The target was a DUF3024 domain-containing protein from Paenibacillus.

Target sequence: MDDFTKKRIQKIMDHYTENAVPEHVKSQMKISYKIRGNHVTLIEERQAFQSDKWVQLPVAQFRMDEKVWKVYWQDSKGKWYYIDDIDPNEDFETQLKIVDEGHNGMFWG

Starting binder sequence: MSKYTREKFKQIIKEVLKQDQPESVKTYEEIYNFFAYYVFFGPGANRGLGPVYKTKLINEFFEENKDKIKSFESFKEALREYLKQ

A model of the two together, with the target as the first chain:
């Protein structure tokens, strides 16, 4: 992914993750992301039970193919699968909104 | 708001309505924090919604009912009204 696109995605994801949860929730849960190549991975982090350690739970992965973003879901063994009923879209924020809204319970849990 | 999203939020509300008032939850801010905590960390009925969307729904509920919510009981009444929609 080119530098202009990467910087735009970083701005979107910085805003999303910074504003994701109410202030008093932040001590127990936060949202983070990783960019690698054409992949943007959305991560939920929760504080481990009776520990200072944080557990990272991948939620979704957005993959740029040509000029469109495709949405992937991760199974229990860590393998990523393309989601057929989420159409590819040039607009990353549209894809992020679909994932945030849960897509009929597919994400976040 | 999709039908799925509305139903999941209503499921969370139904679970909150089963709760007795905690001694530490009396003020508007304490009631907000209680509801937000339940939406994010309560029983499994709240799964399947993202955090930004949960935050939006919580804030919209309190904004729509800010003049009505003055106690835990009036907060529960506002929740019951929400379920009628």
């Amino acid at each position: 992914m080119d530098d202009f696109t990467k910087k735009r995605i970083q701005k979107i994801m910085d805003h999303y993750t910074e504003n994701a949860v109410p202030e008093h929730v932040k001590s127990q849960m936060k949202i983070s992301y990783k960019i690698r190549g054409n992949h943007v991975t959305l991560i939920e982090e929760r504080q481990a039970f009776q520990s200072d350690k944080w557990v990272q739970l991948p939620v979704a992965q957005f993959r740029m193919d040509e000029k469109v973003w495709k949405v992937y879901w991760q199974d229990s063994k860590g393998k990523w699968y393309y989601i057929d009923d989420i159409d590819p879209n040039e607009d990353f924020e549209t894809q992020l909104k679909i994932v945030d809204e849960g897509h009929n319970g597919m994400f976040w849990g | 708001m999709s039908k799925y999203t509305r139903e999941k939020f209503k499921q969370i509300i139904k679970e909150v309505l089963k709760q007795d008032q905690p001694e530490s939850v009396k003020t508007y801010e304490e009631i907000y924090n209680f509801f937000a905590y339940y939406v994010f960390f309560g029983p499994g009925a709240n799964r399947g919604l993202g955090p930004v969307y949960k935050t939006k729904l919580i804030n919209e509920f309190f904004e729509e009912n800010k003049d009505k919510i003055k106690s835990f009981e009036s907060f529960k009444e506002a929740l019951r009204e929400y379920l009628k929609q």

All structures and binding outcomes described here were computed, and none was measured.

## Mutant 1: Y53A

Y53A made predicted binding much stronger than in the starting design. In the binder's third helix, the tyrosine had rested against target D100 and E101. Alanine kept the backbone hydrogen bond to D100 and the contact with E101, suggesting that the backbone mattered and the bulky ring was a burden. This mutant became the reference, the design to which further edits were made.

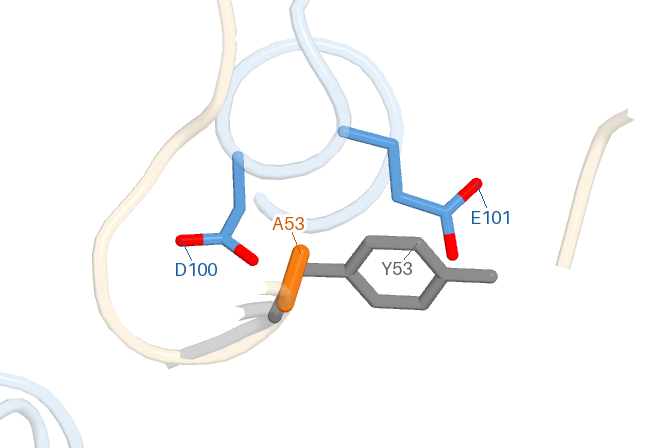
Y53A beside target D100 and E101, with the old side chain gray, the new one orange and target residues blue. Throughout, dashed lines are the polar contacts of just the one model drawn; some don't hold up in repeat predictions, and the text doesn't count them.

## Mutant 2: F40Q

F40Q was predicted to bind far more weakly. The phenylalanine, in the second helix, had covered a hydrophobic patch of target V21, P22, V25 and M29. Polar glutamine only grazed these residues, probably leaving the patch poorly buried.

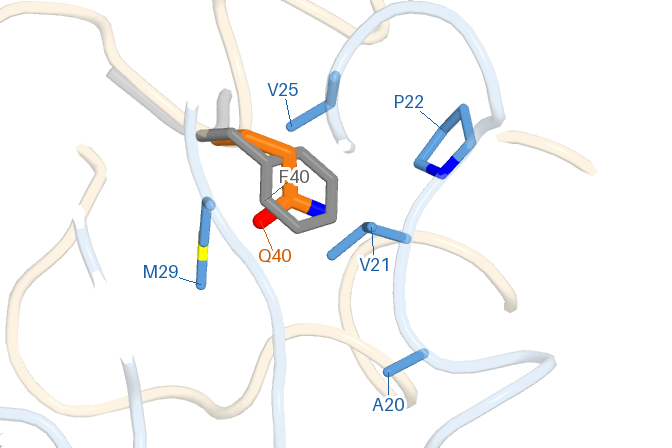
F40Q with target A20, V21, P22, V25 and M29.

## Mutant 3: T55Y

Predicted binding was reduced by T55Y. In the third helix, threonine had formed a hydrogen bond to the backbone of target A20. Tyrosine instead lay against V21 and P22, and the binder's G48 and N33 each lost a hydrogen bond. The new contacts, including a bond from binder F40 to target R46, apparently did not compensate.

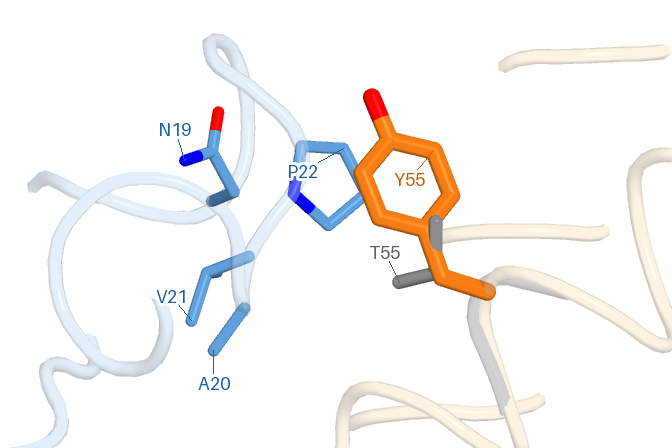
T55Y with target N19, A20, V21 and P22.

## Mutant 4: Y4R/N46H

Y4R/N46H was a poorer predicted binder. In the first helix, Y4 had leaned on target N104 and G105 and hydrogen-bonded to the G105 backbone, whereas arginine made only a hydrogen bond to N104. Histidine at binder loop position 46 brushed target W108, where asparagine had made no lasting contact. The two effects could not be separated.

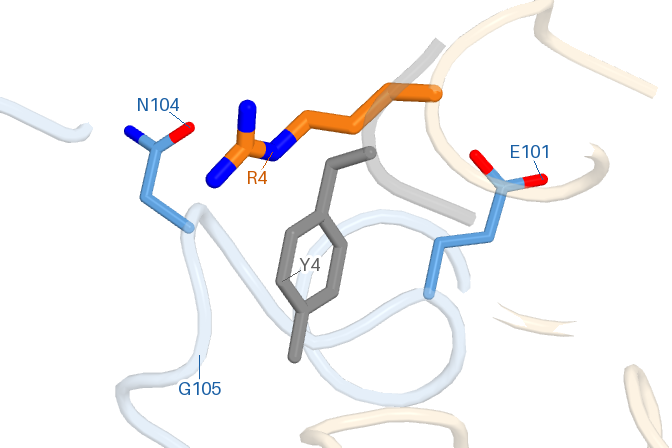
Y4R with target E101, N104 and G105.

## Mutant 5: Y32F/P51E

Y32F/P51E was predicted to be very harmful, and the complex could not be modelled reliably. Binder Y32 had only skimmed target P22 and H24, while P51, in the third helix, had nestled against A20, I31 and W108. A charge in that hydrophobic site was a plausible cause, although neither edit was tested alone.

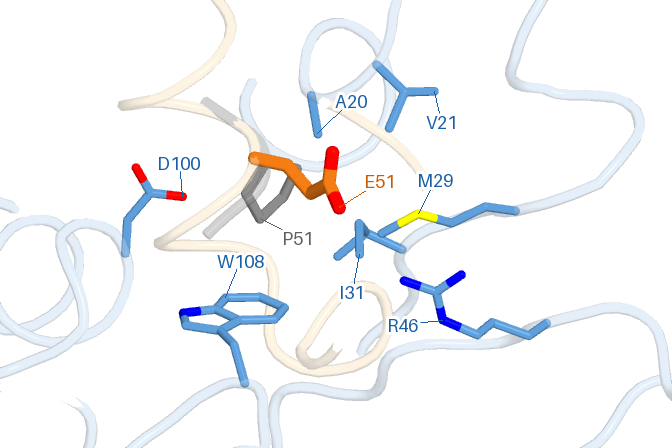
P51E, laid onto the reference pose, with target A20, V21, M29, I31, R46, D100 and W108.

## Mutant 6: G48K

With G48K, predicted binding was much weaker. This loop glycine had formed a backbone-to-backbone hydrogen bond with target W108. Lysine lost that bond, instead contacting G105 and bonding to its backbone. The close approach to W108 may have required glycine's small size or conformational freedom.

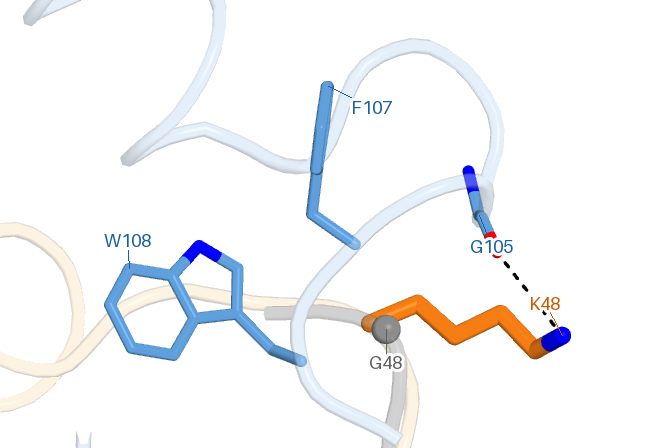
G48K with target G105, F107 and W108.

## Mutant 7: R47H

R47H reduced predicted binding. The loop arginine had lightly touched target W108 and G109, and histidine reached only W108. Arginine's length or charge may have suited the target's C-terminus, but such faint contacts did not clearly explain the result.

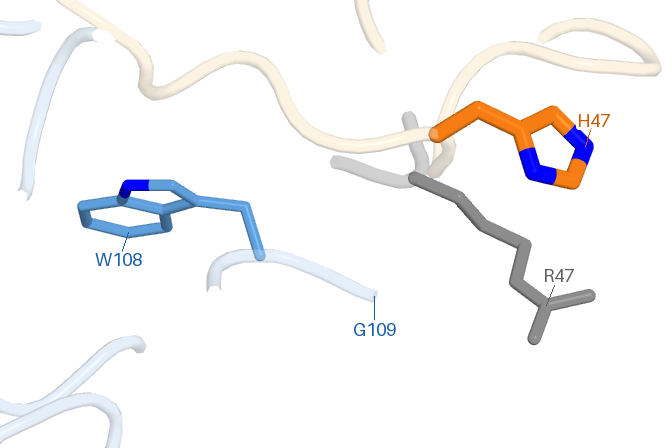
R47H with target W108 and G109.

## Mutant 8: Y4F

Y4F was predicted to bind more weakly. Phenylalanine preserved the ring contacts with target N104 and G105 but, lacking a hydroxyl, lost the hydrogen bond to G105. The bond between binder G48 and target W108 also disappeared. The ring alone therefore seemed insufficient.

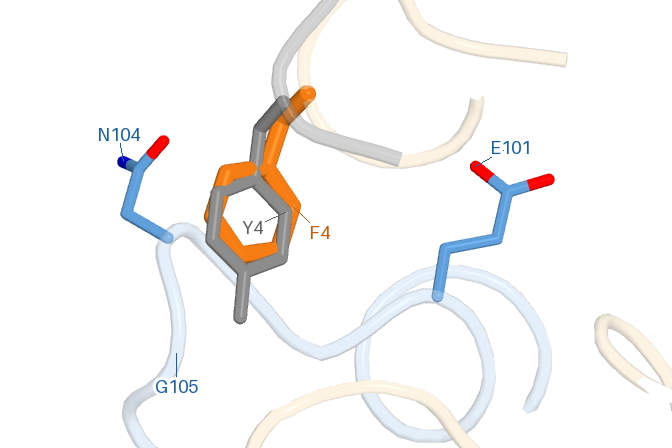
Y4F with target E101, N104 and G105.

## Mutant 9: N33Y

N33Y gave a poorer predicted binder. In the second helix, asparagine had held target H24 through both backbone and side-chain hydrogen bonds. Tyrosine still touched H24 but kept only the backbone bond, and binder G48 again lost its bond to target W108. A compact amide appeared to fit here better than a large ring.

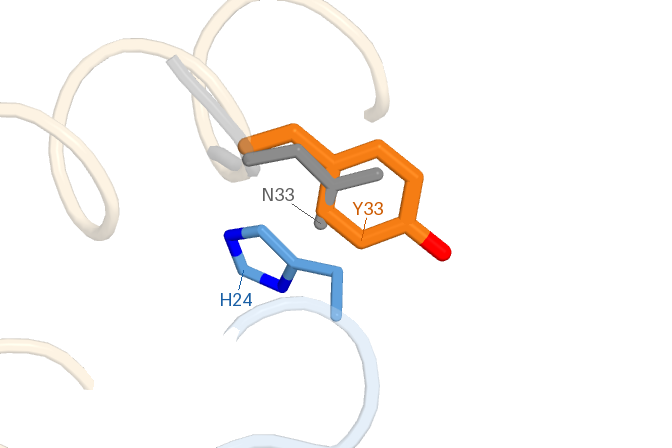
N33Y with target H24.

## Mutant 10: G50Y/P51I

Predicted binding was greatly reduced by G50Y/P51I, and no dependable arrangement of the two chains emerged. Binder G50, just before the third helix, had bonded backbone to backbone with target D100, while P51 met A20, I31 and W108. Larger side chains may have crowded this junction, though this mutant could not show which edit was responsible.

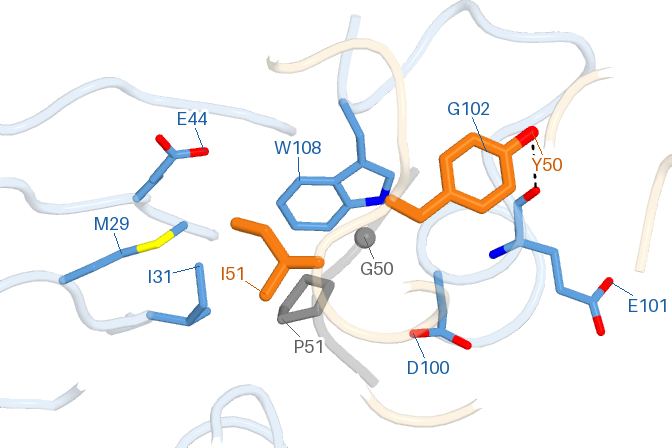
G50Y/P51I with target M29, I31, E44, D100, E101, G102 and W108.

## Mutant 11: N46A

N46A left predicted binding essentially unchanged, and the reference was retained. Neither side chain at this binder loop position made a persistent contact with the target, so the amide appeared dispensable.

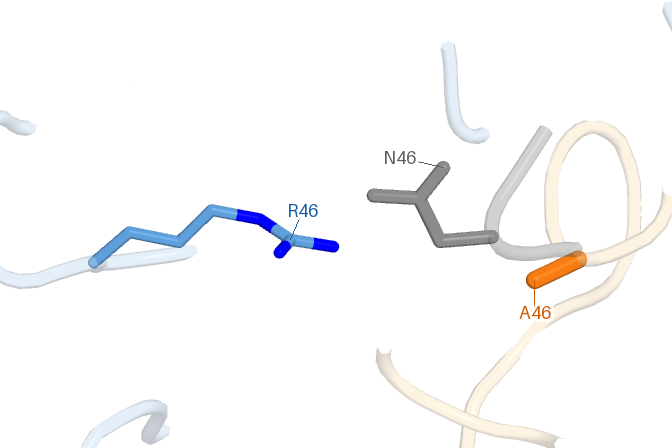
Binder edit N46A with target R46.

## Mutant 12: Y4S

Y4S was predicted to be harmful. Serine made no lasting target contact, giving up both the ring contacts with N104 and G105 and the hydrogen bond to G105. A new bond from binder K8 to the backbone of target E101 did not appear to compensate. As with arginine and phenylalanine, binder G48 lost its bond to target W108, suggesting that Y4 helped seat the neighbouring parts of the interface.

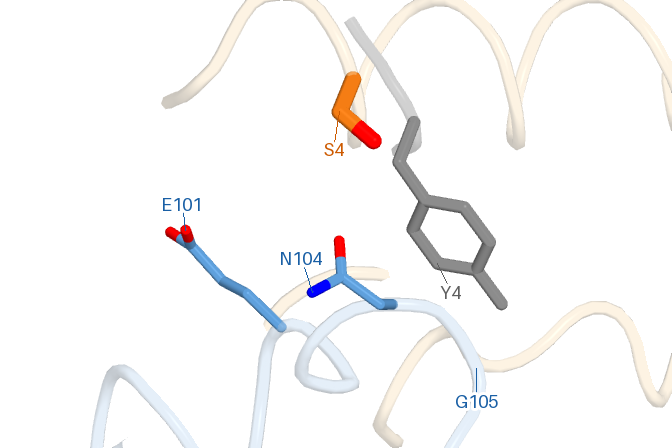
Y4S with target E101, N104 and G105.

## Mutant 13: T5I/D20E

Predicted binding was improved by T5I/D20E. In the first helix, T5 had scarcely reached target E101, whereas isoleucine settled against it, perhaps along its aliphatic stem. Binder loop position 20 made no steady target contact before or after. T5I was thus the likelier contributor, although it was not tested alone. Both edits joined Y53A in the new reference.

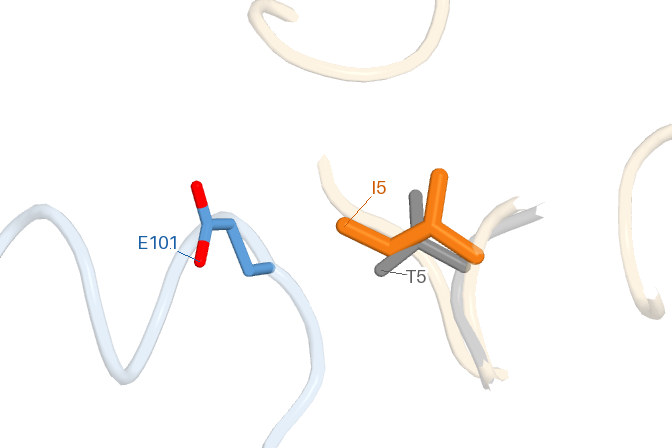
T5I with target E101.

## Mutant 14: N33D/F40Y

N33D/F40Y was predicted to bind more weakly than the new reference. Aspartate lost the side-chain hydrogen bond to target H24. Tyrosine still covered the hydrophobic patch and gained a bond to the backbone of target A20, but F40's backbone bond to target R46 was gone. Either edit could have caused the decline.

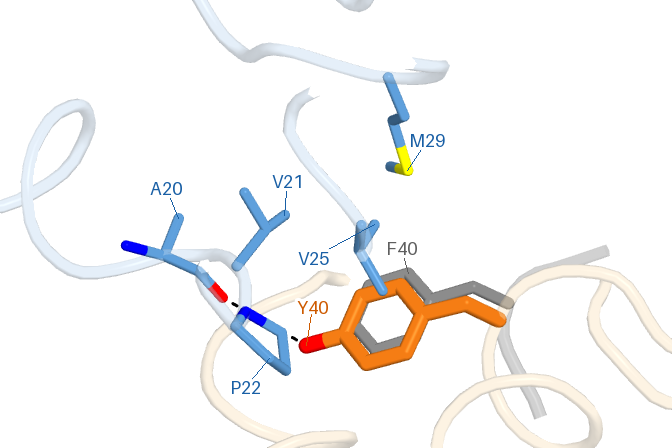
F40Y with target A20, V21, P22, V25 and M29.

## Mutant 15: L49A/P51A

L49A/P51A was a far poorer predicted binder, with no trustworthy model of the complex. Loop residue L49 had lain against target E101, and P51 against A20, I31 and W108. The alanines may have removed hydrophobic surface and loosened the entry into the third helix, but their separate effects were unknown.

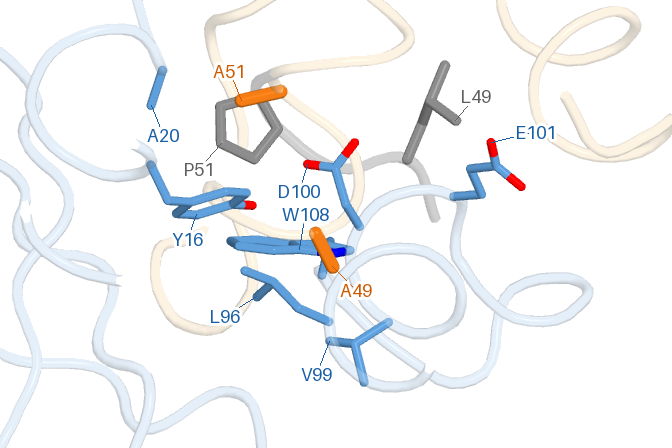
L49A/P51A, laid onto the reference pose, with target Y16, A20, L96, V99, D100, E101 and W108.

## Mutant 16: F41L

F41L was predicted to be harmless but offered no clear gain, so it was not carried forward. Leucine kept this second-helix position's contacts with target V25, Q28 and M29 and lost that with R46, suggesting that aromaticity was unnecessary. Binder N33 also lost its side-chain bond to target H24, so that bond alone probably did not explain the earlier declines.

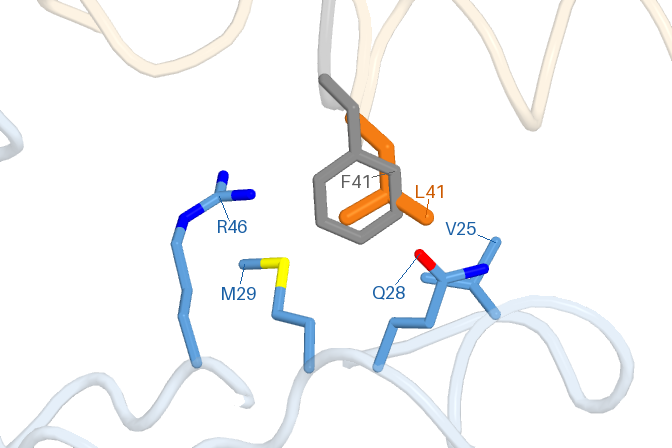
F41L with target V25, Q28, M29 and R46.

## Mutant 17: P51I

P51I alone made predicted binding far weaker, and the binder could not be placed with confidence. Hydrophobicity was evidently not enough to replace proline against target A20, I31 and W108. Proline's compact ring and constrained backbone probably both fitted the site and shaped the helix start, consistent with the large declines in every mutant lacking it.

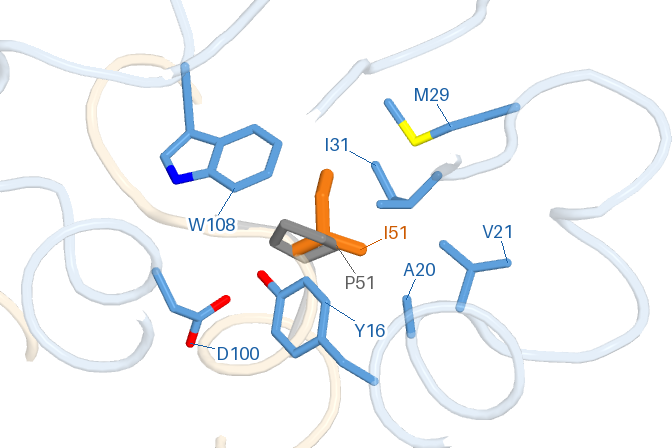
P51I with target Y16, A20, V21, M29, I31, D100 and W108.

## The resulting design

The best design was mutant 13, carrying T5I/D20E/Y53A. Its interface was modelled with confidence, and it was predicted to bind much more tightly than the starting design.

Final sequence: MSKYIREKFKQIIKEVLKQEQPESVKTYEEIYNFFAYYVFFGPGANRGLGPVAKTKLINEFFEENKDKIKSFESFKEALREYLKQ

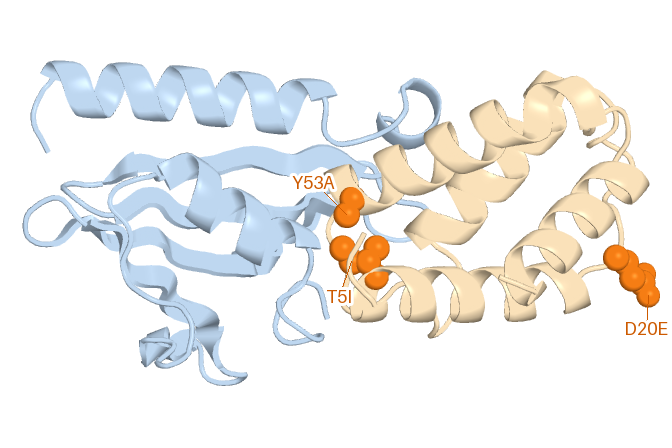
The final complex, with the target pale blue, the binder pale orange and side chains differing from the start as orange spheres.

The predictions favored a closely fitted loop leading into the binder's third helix. G48 and G50 bonded to the backbones of target W108 and D100, P51 sat against A20, I31 and W108, and the backbones of V52 and A53 also engaged D100. Alanine was preferred over tyrosine at binder position 53. A second anchor was the hydrophobic ring of binder F40 on target V21, P22, V25 and M29, while position 41 accepted leucine or phenylalanine.

Around these anchors, the predictions favored binder Y4 with its hydroxyl bonded to target G105, compact polar N33 and T55 beside target H24 and A20, and arginine over histidine at binder position 47. Isoleucine at position 5 probably helped against target E101, and binder position 46 tolerated alanine. The changes most clearly to avoid were replacing P51, putting a long side chain at G48 and exchanging F40's ring for a polar amide.